# A minibinder against Corynebacterium RNA polymerase

The site on this Corynebacterium RNA polymerase chain posed a problem of mixed chemistry. Its helices displayed leucine, isoleucine and alanine among arginines, histidines and acidic residues. A binder had to cover the nonpolar surface while accommodating the polar groups beside it, which are costly to remove from water without a partner.

Target sequence: MEHVDFTQAYREHYPAVLAFLRRRVPAERAEDLAAETFARAWRNFETVKGPVLPWFYGVARNVMREYYRKESSTPELDTIDDHDSVGVDFSPNVDLSLDINRALLTLGTADREILTLHAWEGLSAAEIAATLNLSAVNARVRLHRARTRLAEALEKTS

Starting binder sequence: PSFFELAIRRFGPGPDVISPEEEALVREYYDRVRAGEADLDEDFEELDDAVSRIWRRAFRLLASR

Modelled complex:
């Protein structure tokens, strides 16, 4: 039964997925979002192609983006473009130096996302491609570009 | 200046930031990228993996304030 194989993957990877969420959402939400992540992953586990952990990160990313979209959707507030401006980069649980935090904030949301997947989760370009549904070549190009932009931003804030 | 040069400016040279062997790999990587030789064959992928590890270490040092 496919759920037996899922149980092993769940046990192996739950701490990493929880840490991914803890870096990107308020601490009191991380366990609930991890639970939702693995509920969805369980329902779709037979569709996994390629490495399992990057795929779990992809599911967690989608759950997290839905969470932030709901948090920004209030009837009395101005409309904000929530898929680009959702606070993926304002994790309450990541302690960053002041100048690297400023530099990251000058980057586009996509650049910050690919850099943090690489820097914090340790994903290779191929693993990032699996998480973000990009080709491996495209992930490599975007990662190189993001690193360059971070260096330029740090030079300006130093 | 590259990301690695910024790390050296902040923390000084040394193996905790980047070793001489690692500097050579980073130089080779950027030379290939500038020459348009950054294809996806096996030896460039190994170089890219090495530079990625070096970059992540420098990032953690710069972020650890």
């Amino acid at each position: 039964m496919e759920h037996v194989d899922f149980t092993q993957a769940y046990r192996e990877h739950y701490p990493a997925v929880l840490a991914f969420l803890r870096r990107r959402v308020p601490a009191e939400r991380a366990e609930d979002l991890a639970a939702e992540t693995f509920a969805r992953a369980w329902r779709n586990f037979e569709t996994v192609k390629g490495p399992v952990l990057p795929w779990f990160y992809g599911v967690a990313r989608n759950v997290m983006r839905e969470y932030y979209r709901k948090e920004s959707s209030t009837p009395e507030l101005d409309t904000i473009d929530d898929h680009d401006s959702v606070g993926v980069d304002f994790s309450p649980n990541v302690d960053l130096s002041l100048d690297i935090n400023r530099a990251l904030l000058t980057l586009g949301t996509a650049d910050r996302e690919i850099l943090t997947l690489h820097a914090w989760e340790g994903l290779s370009a191929a693993e990032i491609a699996a998480t973000l549904n990009l080709s491996a070549v495209n992930a490599r190009v975007r990662l190189h570009r993001a690193r360059t932009r971070l260096a330029e931003a740090l030079e300006k804030t130093s | 200046p590259s990301f690695f040069e910024l790390a050296i400016r902040r923390f000084g040279p040394g193996p905790d930031v980047i070793s001489p062997e690692e500097e050579a790999l980073v130089r080779e990587y950027y030379d290939r990228v500038r020459a348009g030789e950054a294809d996806l064959d096996e030896d460039f992928e190994e170089l890219d993996d090495a530079v990625s590890r070096i970059w992540r270490r420098a990032f953690r040092l710069l972020a650890s304030r």

The binder had 65 residues in three helices, and every residue numbered above 65 here belongs to the target. All structures and shifts in binding were computed, and none was measured. Each variant was built on the best design so far, called the reference, and compared with it.

## Helix 3 and the amino-terminal end

The binder bearing R56E was predicted to fall far short of the reference. In helix 3, R56 had lain against the target's H118 and G122 and hydrogen-bonded to the H118 backbone. The variant could not be placed reliably on the target. Glutamate is shorter, oppositely charged and unable to donate a hydrogen bond to a backbone carbonyl, any of which may have mattered.

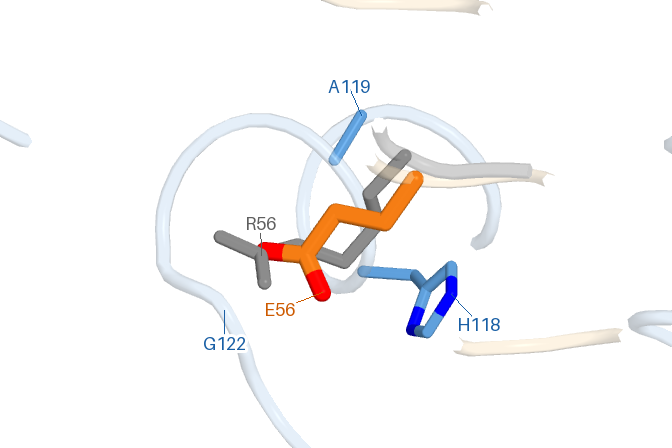
R56E beside target H118, A119 and G122, with the old side chain gray, the new one orange and the target's residues blue. Here and below, any dashes link polar atoms that lie close in one sampled model; the text goes by what most predictions agree on, which may be fewer bonds.

When S2D was introduced, the modelled complex was about as tight as before. Serine and aspartate at this loop position both only grazed the target's A151, so the added charge probably stayed in water.

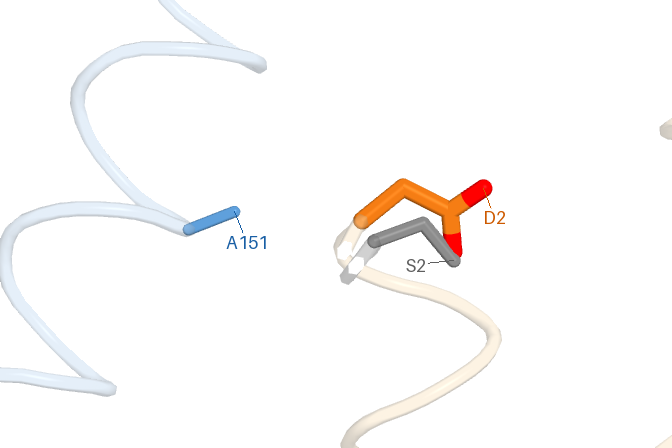
S2D near target A151.

Under L40Y and R56K together, predicted affinity went down. The loop residue L40 had rested on the target's V137, and R56 on H118 and G122, but the variant gave no dependable binding geometry. Tyrosine adds bulk, while lysine keeps the positive charge without arginine's flat, hydrogen-bonding guanidinium group. Either change could have been responsible.

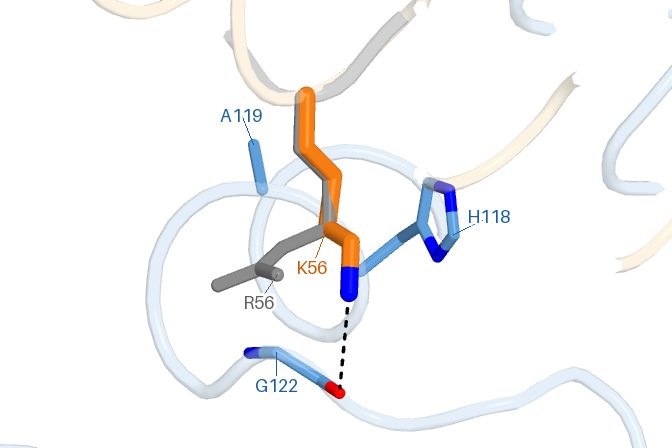
R56K with target H118, A119 and G122.

Our model suggested that L6V had little effect on recognition of the target. In helix 1, leucine had contacted the target's A151 and L154. Valine kept both and also met E155, while the binder's Y30 settled against H144. The smaller aliphatic side chain apparently covered this patch adequately.

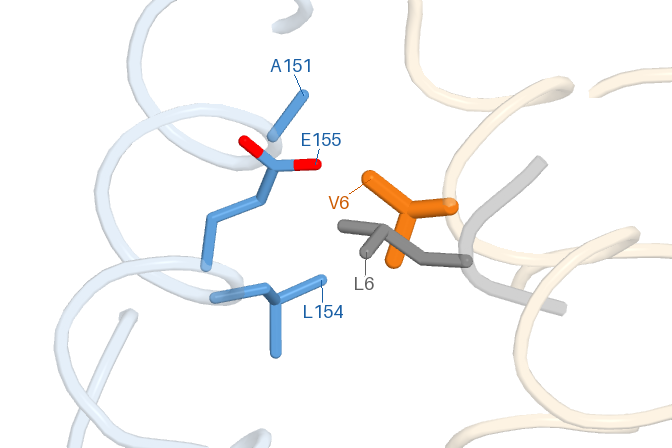
L6V facing target A151, L154 and E155.

Introduced into the reference, R10K and W55Y produced a large loss in predicted binding. R10 in helix 1 had formed a salt bridge with the target's D99, and W55 in helix 3 had spanned L115, H118, A119, R147 and L150. The variant's placement was uncertain. Tyrosine offers less surface than an indole, and lysine pairs with a carboxylate differently from arginine, but the two effects were not separated.

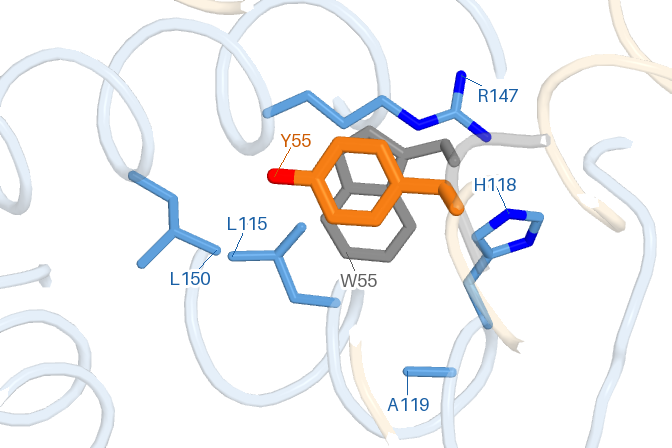
W55Y among target L115, H118, A119, R147 and L150.

The binder bearing F59M underperformed the reference in the prediction. F59, a turn beyond W55, had sat against the target's I100, A119 and L150, and with methionine no reliable complex emerged. Both residues are hydrophobic, so this patch probably needed the breadth and rigidity of the ring.

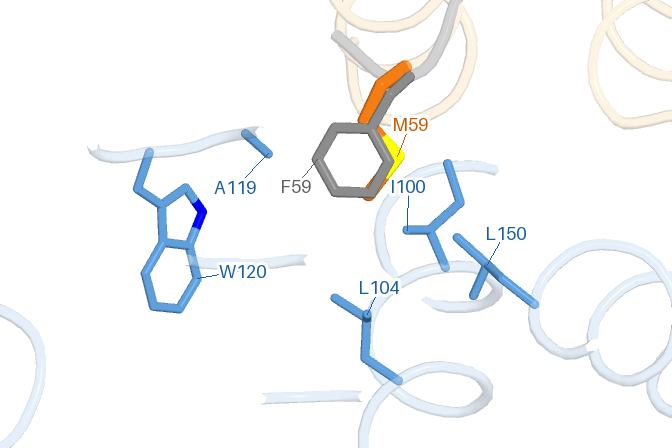
F59M near target I100, A119 and L150.

When L6V and A63Q were introduced, the predicted complex was tighter, and this variant became the reference. At the end of helix 3, A63 had made only a backbone hydrogen bond with the target's S97. Glutamine lay against I100 and hydrogen-bonded to N101 and W120, while V6 touched L154 alone. The binder's F3, Y30 and F59 gained contacts with I100, H144 and L104 respectively, and L62 lost its bond to S97. Since L6V alone had been neutral, the glutamine, with its nonpolar stem and polar tip, was the likelier source of the gain.

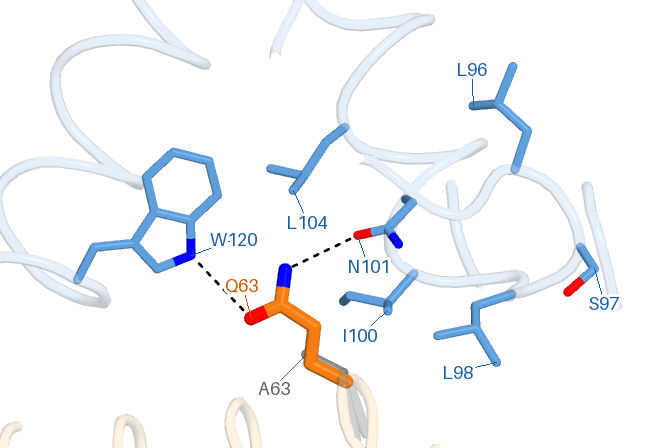
A63Q with target S97, I100, N101 and W120.

Under V6L and Q63M, computed affinity went down. Position 6 contacted the target's L154 either way. Methionine rested on S97 and I100 but made neither of glutamine's hydrogen bonds, and other contacts shifted, including the loss of F59's with L104. Leucine and valine had scarcely differed earlier, which pointed to the missing amide as the probable cause.

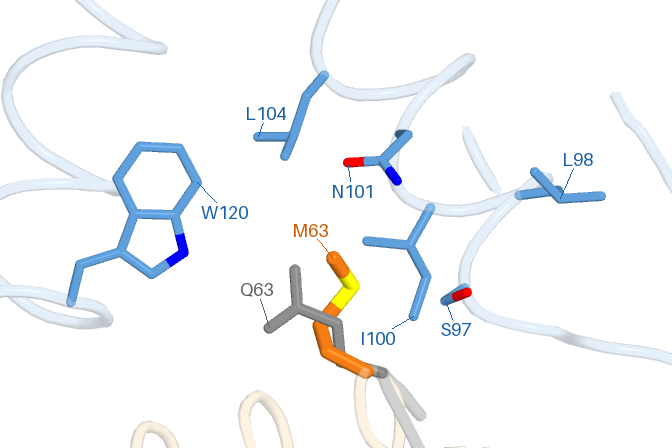
Q63M beside target S97, I100, N101 and W120.

## The surface around the target's R140, H144 and R147

Our model suggested that S52G enhanced recognition of the target, and the change was carried forward. S52 in helix 3 had hydrogen-bonded to the target's R147, whereas glycine only brushed H118 and R147. The binder's D48 switched its salt bridge from R140 to R147, and Y29 gained a hydrogen bond to H144. Glycine usually destabilizes a helix, but removing the side chain here may have let neighboring groups fit better.

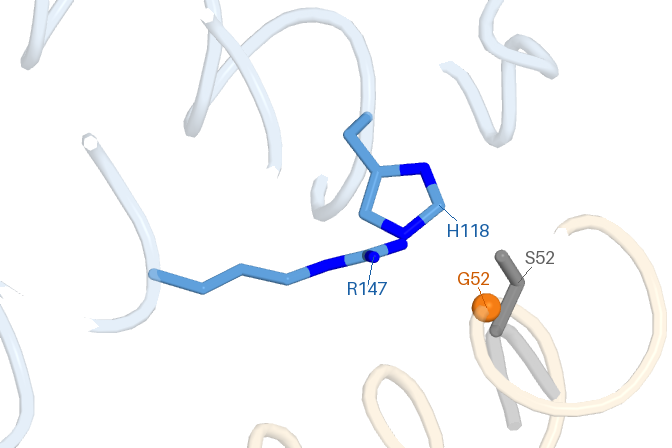
S52G near target H118 and R147.

Introduced into the reference, A38M produced a gain in predicted binding and was also kept. Alanine, in the loop after helix 2, had made no lasting contact. Methionine reached the target's R140, V141 and H144, and its backbone hydrogen-bonded to R140. A long, flexible side chain plausibly suited the nonpolar surface formed by a valine, an arginine stem and a histidine ring.

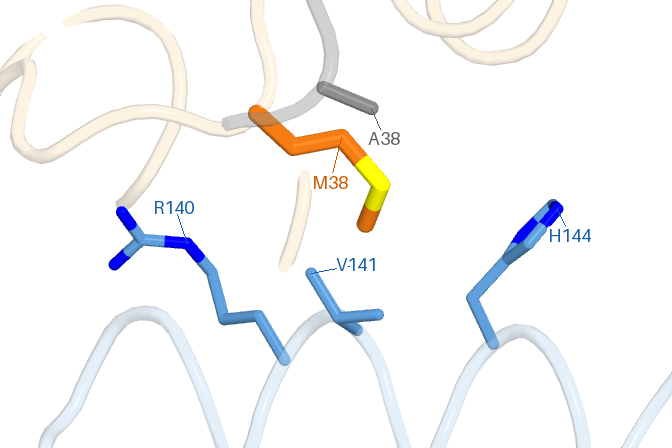
A38M against target R140, V141 and H144.

The binder bearing R34A and L40D was predicted to perform like the reference. Position 34 in helix 2 made no persistent contact as either residue. L40 by now only skimmed the target's R140, and aspartate skimmed V137 and R140 without forming a salt bridge. Both positions appeared peripheral.

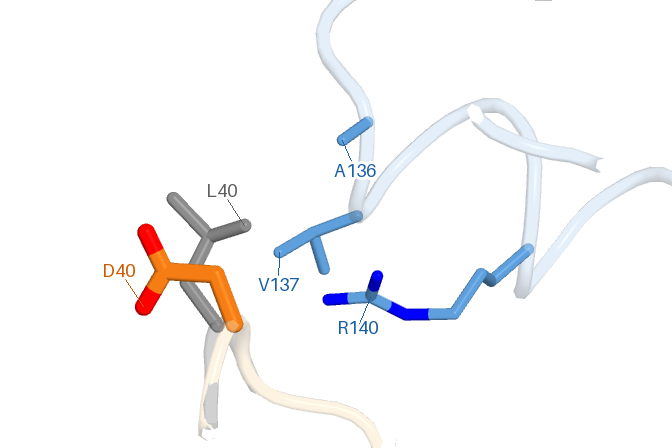
L40D near target A136, V137 and R140.

When L40V was introduced, the computed complex was essentially no different. Valine gave up leucine's marginal touch on the target's R140, which had evidently contributed little.

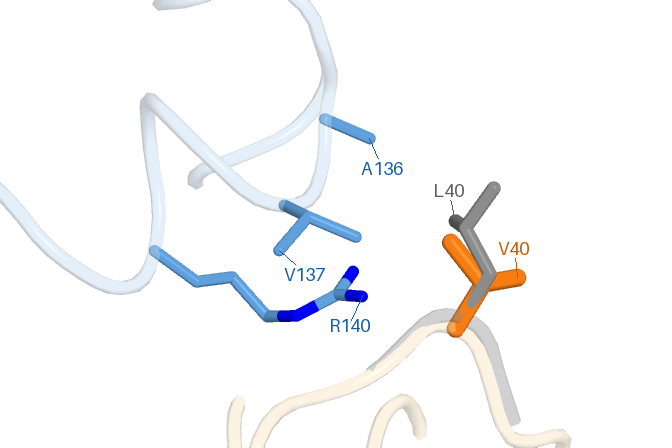
L40V with target A136, V137 and R140.

Under L40D alone, predicted affinity held steady. Aspartate, like leucine, made only glancing contact with the target's R140. Having an opposite charge nearby was not enough to create a salt bridge.

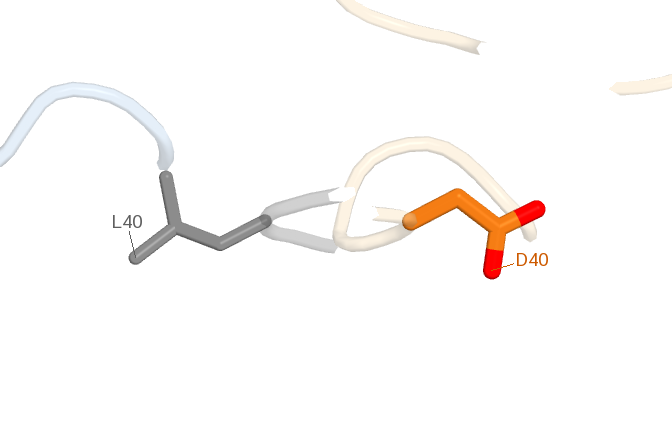
L40D, with the old binder laid onto the new pose and no target residue close enough to be drawn.

## Helices 1 and 3 and their neighbors

Our model suggested that Q63F hindered recognition of the target. Glutamine in this reference contacted the target's I100 and hydrogen-bonded to N101. Phenylalanine touched both residues but could not make that bond, and the binder's F59 lost contact with L104. As with methionine, nonpolar bulk seemed a poor substitute for an amide facing an asparagine.

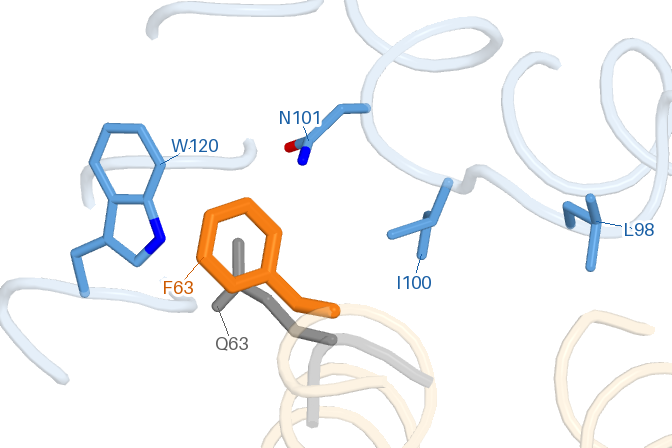
Q63F beside target I100, N101 and W120.

Introduced into the reference, V6I and L40D produced a gain in predicted binding, and both were carried forward. Valine had contacted the target's L154 and E155, and isoleucine added A151. D40 remained at the fringe of V137 and R140, and the binder's F59 lost its L104 contact. Because L40D alone had been neutral, isoleucine probably supplied the gain. Its shape may have fitted better than valine's or leucine's, though the contacts did not establish why.

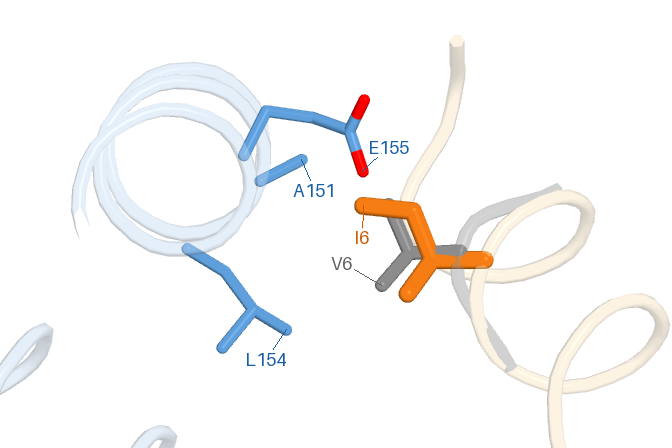
V6I against target A151, L154 and E155.

The binder bearing F59G was predicted to do far worse than the reference. Glycine removed the ring that had covered the target's I100, A119 and L150, and no trustworthy arrangement of the two chains was found. The larger loss than with methionine was consistent with a need to fill this space, although glycine may also have loosened helix 3.

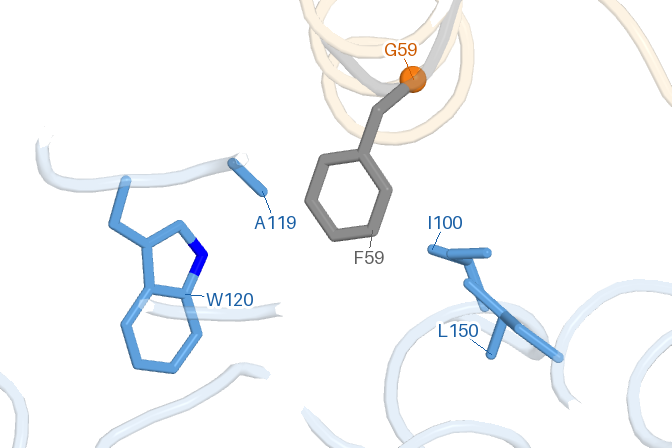
F59G laid onto the earlier design's pose, with target I100, A119, W120 and L150.

When I6V and Y30E were introduced, the modelled complex was weaker. Valine retained isoleucine's contacts with the target's A151, L154 and E155. In helix 2, Y30 had lain against H144, which glutamate hardly reached, and the neighboring Y29 lost its packing there too. New contacts from F3 to L154 and F59 to L104 did not compensate. Both the smaller residue at position 6 and the lost aromatic cover of H144 may have contributed.

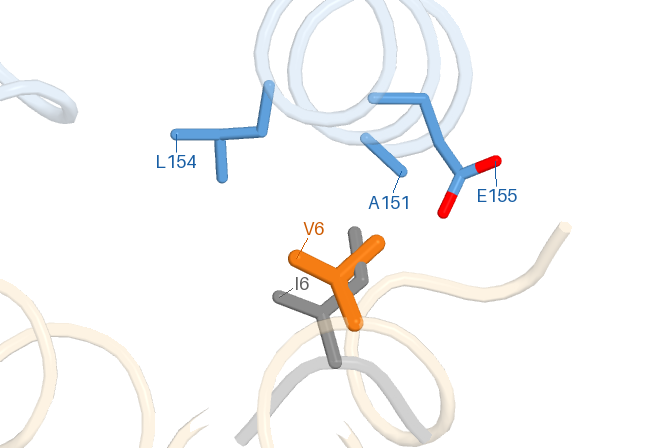
I6V with target A151, L154 and E155.

Under R56H, predicted affinity went down. Histidine kept contact with the target's G122 but shifted its packing and hydrogen bond from H118 to A119, while the binder's F59 picked up L104 and W120. Taken with the glutamate and lysine variants, this suggested that arginine's reach and guanidinium group were a particularly good match for H118.

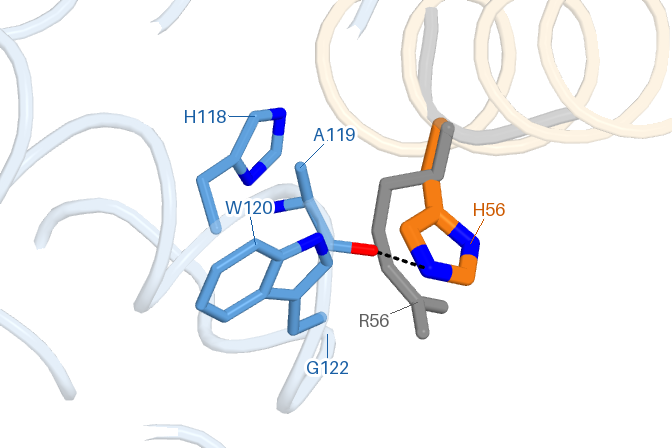
R56H near target H118, A119, W120 and G122.

## The assembled interface

The best design overall was the reference established by V6I and L40D. It differed from the start by L6I, A38M, L40D, S52G and A63Q, and was predicted to bind far better, with a confidently modelled interface.

Final binder sequence: PSFFEIAIRRFGPGPDVISPEEEALVREYYDRVRAGEMDDDEDFEELDDAVGRIWRRAFRLLQSR

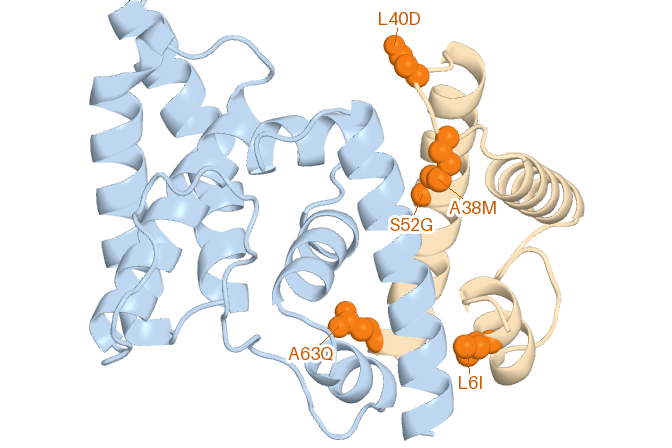
The final complex, with the target pale blue, the binder pale orange and the side chains that differ from the start as orange spheres.

The predictions favored large aromatic side chains on helix 3: F59 against the target's I100, A119 and L150, and W55 across the surface from L115 to L150, although tryptophan was only replaced alongside another change. Beside them, they favored arginine at position 56 for the H118 backbone, glycine over serine at 52, and glutamine at 63 to hydrogen-bond with N101.

Around this core, the models preferred isoleucine at position 6 against the target's A151, L154 and E155, and methionine at 38 against R140, V141 and H144. The final model also had the binder's Y29 and Y30 on H144, with salt bridges from R9 to E155 and R10 to D99, though none of these was tested alone. Positions 2, 34 and 40 tolerated changes of charge.

The changes to avoid, by these predictions, were removing the ring at position 59, replacing the arginine at 56, and putting a nonpolar side chain at 63 in place of the amide.